The target was a twin-arginine translocation pathway signal protein from Acetobacteraceae: MSRPSVSRRGVLAASLAATAASIPAVASSCPAPGPDAVLLDVLARFWLAERVILAMEASTEPPLADPEYPAWEAKFDGLIASRAQAMGQMAGIRSMTPEGRRGKAQVVERCLPSSVRWGDGGMQTPESLLALSLARDVAGGAA

The starting design was a minibinder of 64 residues: MREAELRELEREFERRVRLEFRKIRKALAASGDMTPEDAEELRKSFKRDSKEQFEEYIEELRRR

The target site mixed charge with exposed nonpolar surface. Acidic Glu50, Glu57, Glu61, Glu73 and Asp77 lay among Leu64, Trp72, Phe76 and Ile80, while another stretch presented Arg110, Arg117 and Trp118. The binder met this surface mainly with the first of its two helices.

All structures and effects described here were computed, and none was confirmed by experiment. Each candidate was made from the template, meaning the best design so far, which at first was the starting design.

The first candidate changed binder Arg15 to Glu and Leu19 to Met, both in the first helix. Arg15 had formed salt bridges with target Glu50 and Glu57, and both residues had touched target Ile80. The predicted effect was negative. Glu15 paired with target Arg83 but sat near the like charge of Glu57, while Met19 reached target Phe76 and Ile80. The charge reversal was a plausible cause, though neither mutation was tested alone.

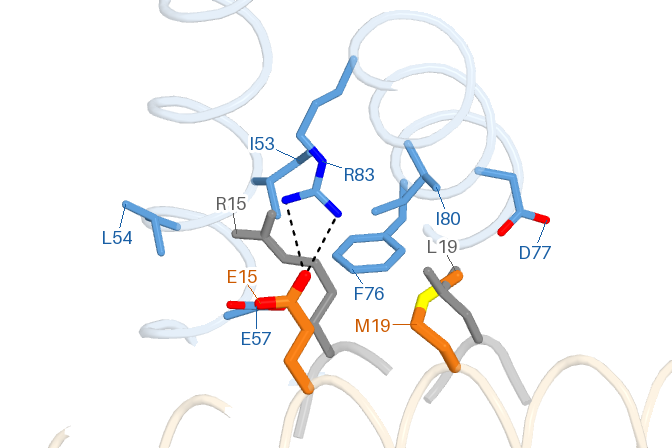
Arg15 to Glu and Leu19 to Met, with old side chains in gray, new ones in orange, and target residues including Glu57, Phe76, Ile80 and Arg83 in blue. The close-ups each come from a single predicted structure, whose polar contacts are dashed; the text follows the consensus of the predictions, so the two can differ.

Next came Arg15 to Trp, putting a large ring in place of the partner of target Glu50 and Glu57. Computed binding went down. The new side chain could not be placed reliably, but a neutral tryptophan could not have kept those salt bridges.

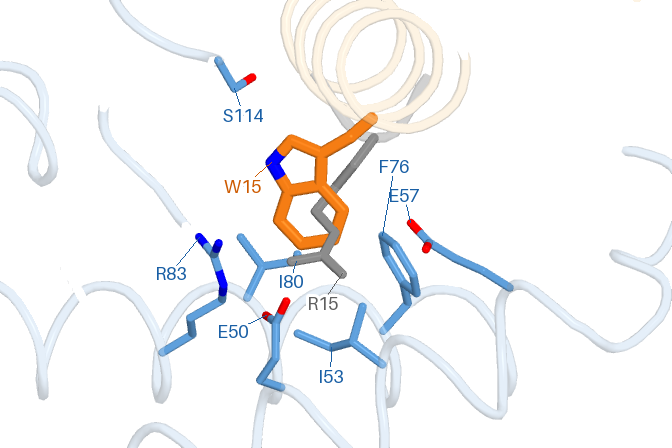
Arg15 to Trp, with target Glu50, Glu57, Ile80 and Arg83.

Binder Arg11, which rested against target Leu54, was then changed to Pro. This was predicted to be deleterious. Pro11 made no lasting contact, and binder Glu8 lost its salt bridge to target Arg110. Proline lacks the backbone hydrogen that a helix needs for its hydrogen bonds, so it may have disturbed this turn.

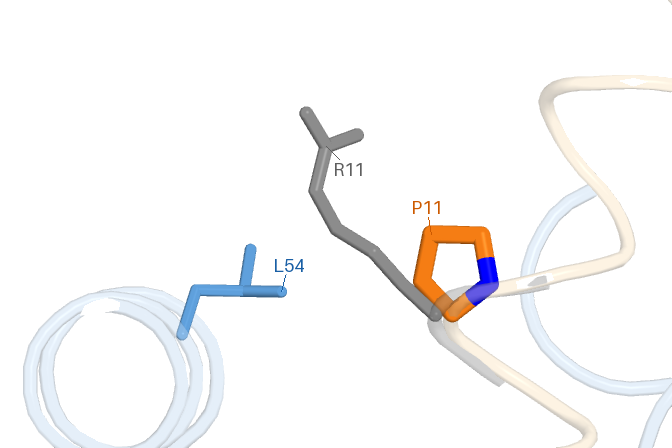
Arg11 to Pro, beside target Leu54.

Phe13 to Ala trimmed a first-helix ring that lay against target Trp118. The calculation disfavored it. Alanine still touched the tryptophan, but a methyl group probably covered much less of it than the ring had.

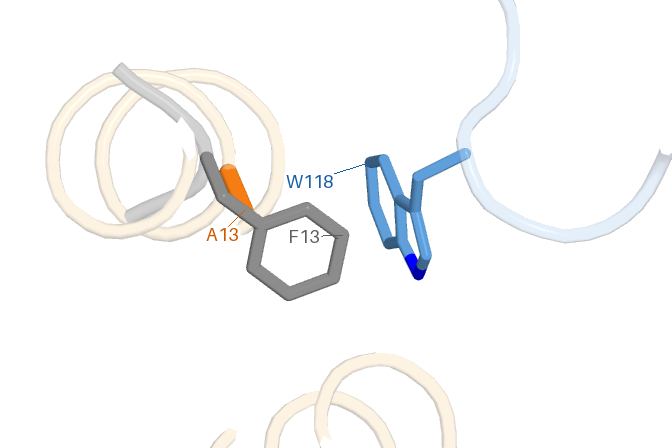
Phe13 to Ala, beside target Trp118.

Another candidate combined Arg18 to Asp with Arg25 to Met. On the target, Arg18 had paired with Glu61 and leaned on Trp72 and Phe76, while Arg25 had paired with Glu73 and touched Leu64. Computed binding fell sharply. The placement of both new residues was uncertain, though removing positive charges and adding a negative one likely suited this acidic surface poorly.

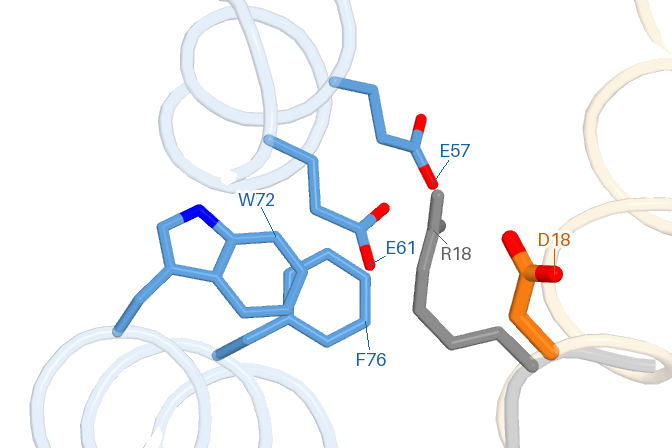
Arg18 to Asp, with target Glu57, Glu61, Trp72 and Phe76.

Arg18 to Asp was also tried with Arg15 to Leu, replacing side chains that had bridged to target Glu50, Glu57 and Glu61. The predicted effect was strongly negative. Again the model gave no dependable position for either residue. Lost charge pairing was a reasonable explanation, but the share of each mutation was unknown.

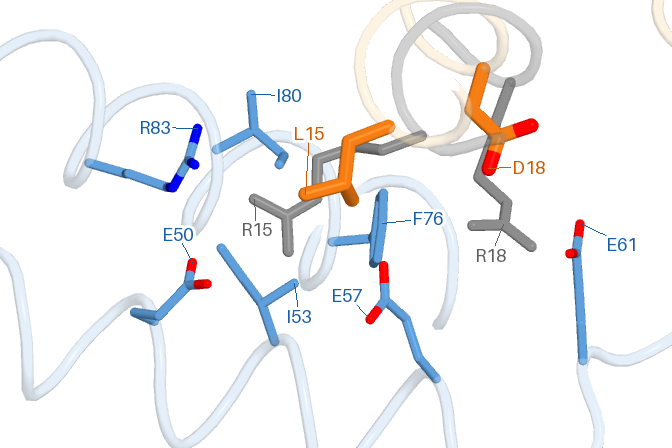
Arg15 to Leu and Arg18 to Asp, with target Glu50, Glu57, Glu61 and Phe76.

Arg15 to Tyr offered a ring with a hydroxyl group where the arginine had met target Glu50 and Glu57. It was predicted to weaken binding greatly. Where the tyrosine would sit was unclear. Every candidate replacing Arg15 had lost ground, suggesting that this position needed its positive charge despite the nearby target Arg83 and Arg110.

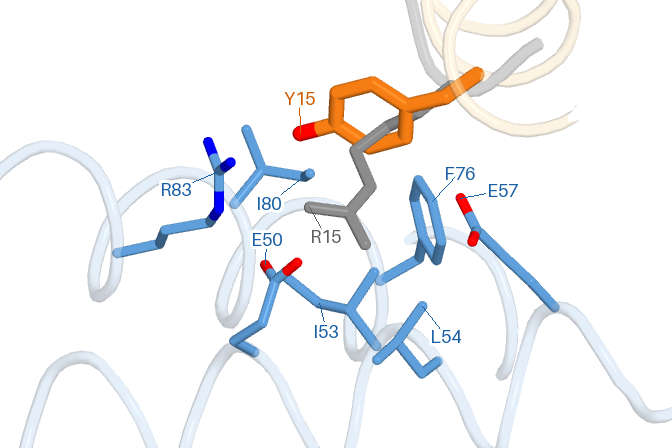
Arg15 to Tyr, with target Glu50, Ile53, Glu57 and Arg83.

Farther along the first helix, Arg22 to Met replaced a residue that touched target Glu73 and formed a salt bridge with Asp77. Computed binding rose sharply, and this candidate became the template. Met22 lay against target Glu73 and Phe76, while binder Arg25 shifted from target Leu64 to Tyr69 and binder Lys26 gained contact with Glu73. A flexible nonpolar chain probably suited the phenylalanine surface, and Lys26 was still there to pair with Asp77.

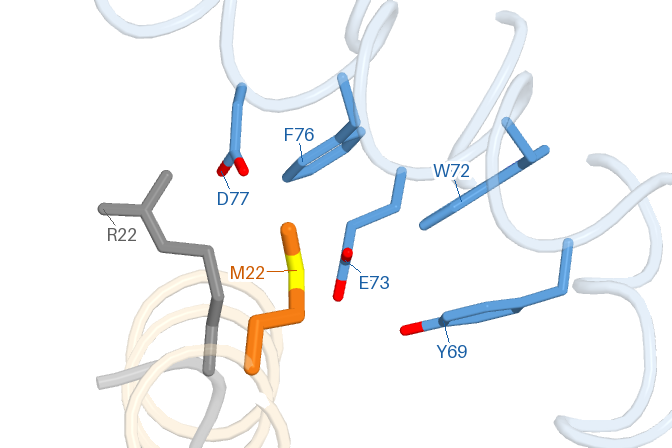
Arg22 to Met, with target Tyr69, Glu73, Phe76 and Asp77.

Phe13 to Tyr and Arg16 to His came together, at binder positions that both touched target Trp118 in the template. The pair was predicted to be beneficial and was carried forward with Met22. Both new rings stayed against Trp118. Binder Glu12 gained a hydrogen bond to that tryptophan and a salt bridge to target Arg117, and no longer sat near the like charge of target Glu50. This rearrangement may explain the gain, which could not be assigned to either mutation alone.

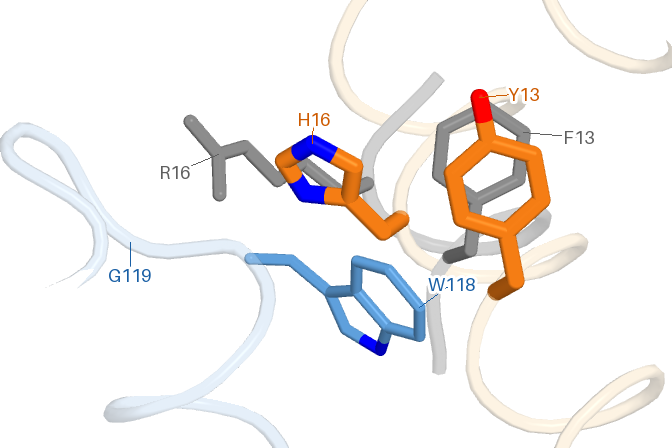
Phe13 to Tyr and Arg16 to His, with target Trp118 and Gly119.

Tyr13 to Phe and Met22 to Arg then restored two starting residues, where the template touched target Trp118 and target Glu73 and Phe76, respectively. The predicted effect was negative. Phe13 kept its contact, and Arg22 regained the bridge to target Asp77, but neither it nor binder Leu19 now touched Phe76. That fitted the idea that covering this ring mattered more than the extra salt bridge.

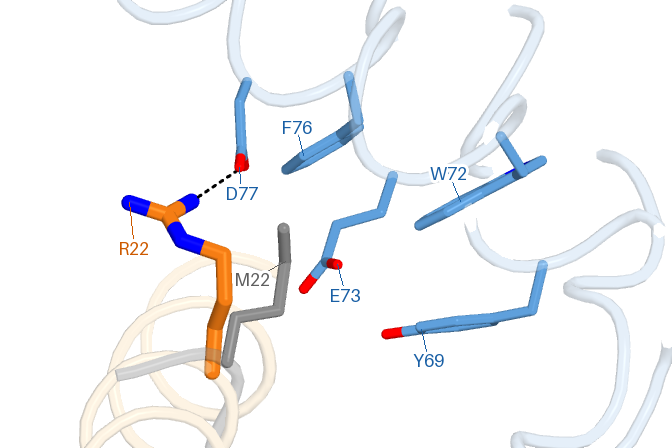
Met22 to Arg, with target Glu73, Phe76 and Asp77.

Arg2 to Ser altered a loop residue at the binder's N terminus that had no persistent target contact in the template. It was predicted to be neutral and was not kept. Serine made no lasting contact either, so there was probably little to gain or lose.

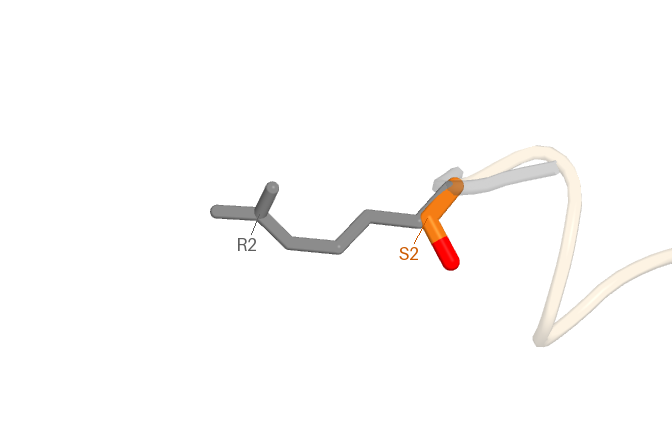
Arg2 to Ser, with no target residue close enough to show.

Arg25 to Ala shortened a binder side chain that, in the current template, lay against target Leu64 and Tyr69 and paired with Glu73. The calculation strongly disfavored it. Alanine only grazed Leu64, and binder Lys26 and Arg43 lost their packing against target Glu73 and Leu64, respectively. The arginine apparently supplied both reach and charge, and may have steadied the contacts around it.

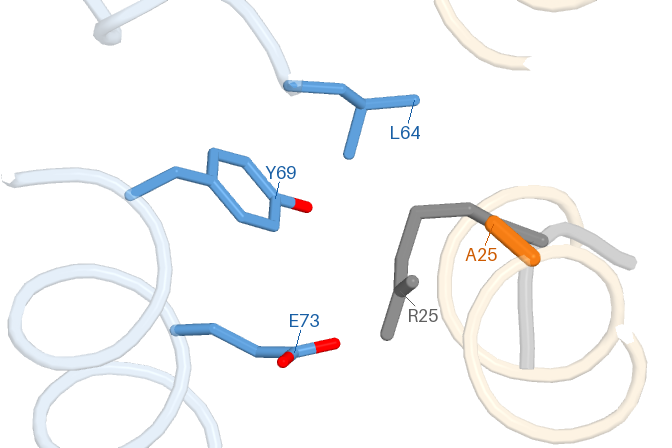
Arg25 to Ala, with target Leu64, Tyr69 and Glu73.

The same Arg25 to Ala mutation was then joined by Met34 to Leu, at a binder loop position with no regular target contact. Computed binding dropped steeply. Neither new residue engaged the target, and binder Met22 and Lys26 lost contact with target Glu73. Given the single mutation's result, losing Arg25 was probably enough to explain this one.

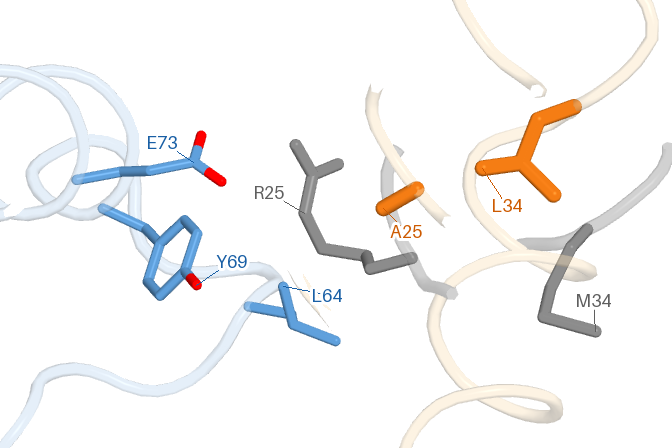
Arg25 to Ala and Met34 to Leu, with target Leu64, Tyr69 and Glu73.

Ala29 to Lys and Pro36 to Leu changed one residue in each binder helix. Ala29 had made no stable contact, while Pro36 had rested on target Ala65. Together they were predicted to weaken binding. Lys29 found no partner, whereas Leu36 touched both Leu64 and Ala65 in the target loop. The contacts did not explain the decline.

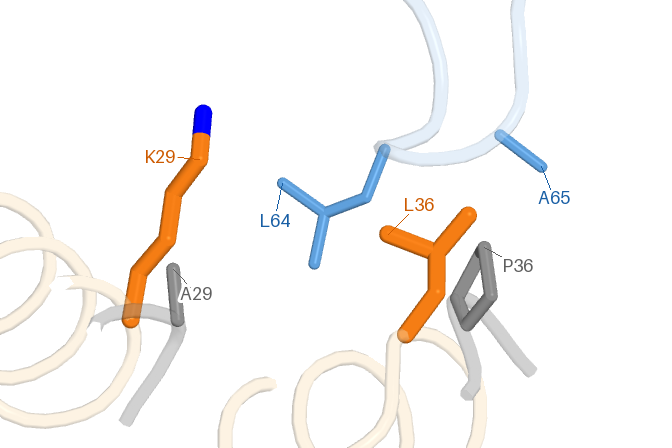
Ala29 to Lys and Pro36 to Leu, with target Leu64 and Ala65.

Another candidate paired Arg25 to Ala with Glu40 to Asp. Arg25 had bridged to target Glu73, and Glu40, in the second helix, had hydrogen bonded to the backbone of target Leu64. The combination was predicted to be highly deleterious. Neither shorter side chain held a contact, and binder Phe21 came away from Leu64. Aspartate may have been too short for the hydrogen bond, but its cost could not be separated from that of Ala25.

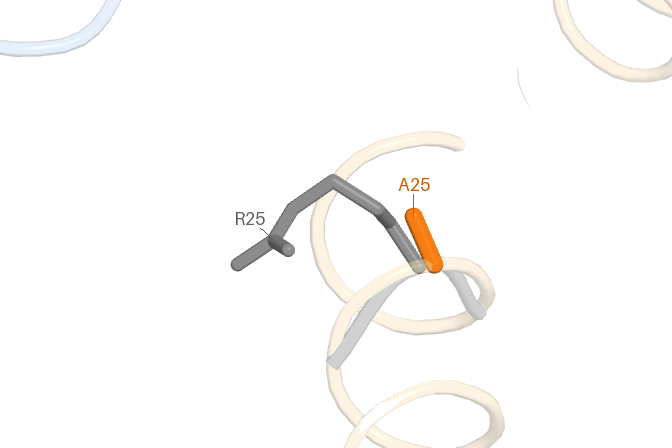
Arg25 to Ala, with the old binder laid onto the new pose and no target residue near enough to show.

Arg18 to Tyr and Arg25 to Tyr put aromatic rings in place of partners of target Glu61 and Glu73. Computed binding went down by a large margin. Tyr18 touched target Glu61, Trp72 and Phe76 and hydrogen bonded to Asp77, but Tyr25 only brushed target Leu64. Binder Leu19 and Met22 also lost contact with Phe76. The new contacts apparently could not replace the arginines' salt bridges and the packing nearby.

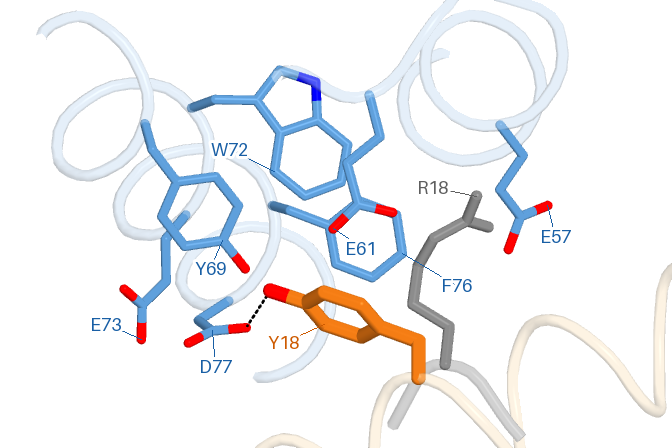
Arg18 to Tyr, with target Glu61, Trp72, Phe76 and Asp77.

In the second helix, Phe54 to Ile replaced a ring that only skimmed target Trp118. The mutation was disfavored by the calculation. Ile54 did settle against the tryptophan, but binder Glu12 lost its hydrogen bond to it. The branched side chain may have gained packing at the expense of a more useful polar contact.

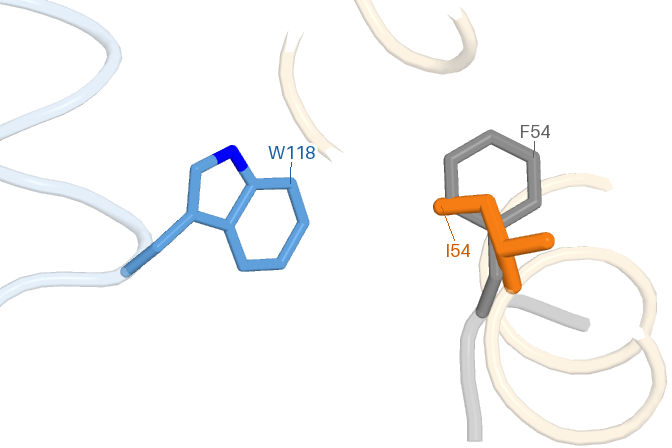
Phe54 to Ile, beside target Trp118.

Leu42 to Val shortened a second-helix residue with no sustained target contact. Computed binding was essentially unchanged, and the template stayed as it was. Valine also remained out of the interface, which likely explained the tolerance, although binder Glu40 gained some packing against target Leu64.

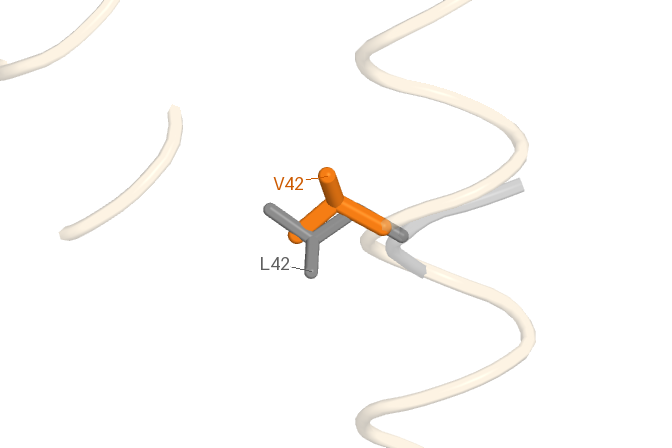
Leu42 to Val, with no target residue close enough to show.

The best design overall carried Phe13 to Tyr, Arg16 to His and Arg22 to Met. It was predicted to bind far better than the start, and its interface was modelled with confidence.

Its sequence was: MREAELRELEREYERHVRLEFMKIRKALAASGDMTPEDAEELRKSFKRDSKEQFEEYIEELRRR

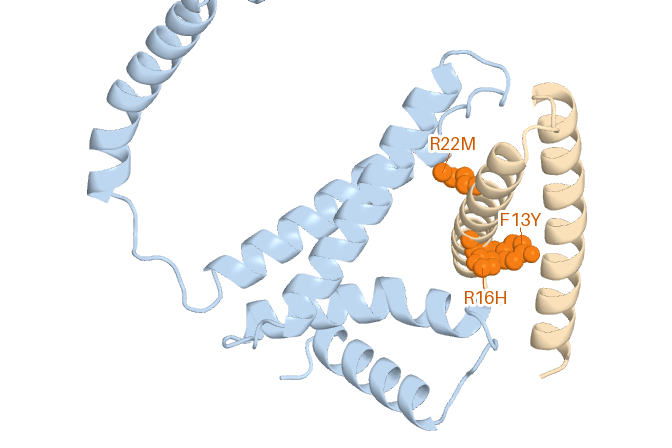
The final complex, with the target in pale blue, the binder in pale orange, and the changed side chains Tyr13, His16 and Met22 as orange spheres.

Against this target, the predictions favored long, positively charged side chains facing the acidic residues. Binder Arg15 paired with target Glu50 and Glu57, Arg18 with Glu61, and Arg25 with Glu73. Single mutations supported the roles of Arg15 and Arg25, whereas Arg18 was only changed alongside other residues. Position 22 was the exception: methionine was preferred to a salt-bridging arginine, and joined binder Leu19 against target Phe76.

Around target Trp118, the calculation favored an aromatic residue at binder position 13, with Tyr13 and His16 the best combination tried, and Phe over Ile at position 54. In that arrangement binder Glu12 hydrogen bonded to the tryptophan and paired with target Arg117. The predictions argued against neutral or acidic replacements at binder positions 15, 18 and 25, against proline at position 11 within the helix, and against assuming that an added contact meant a better interface.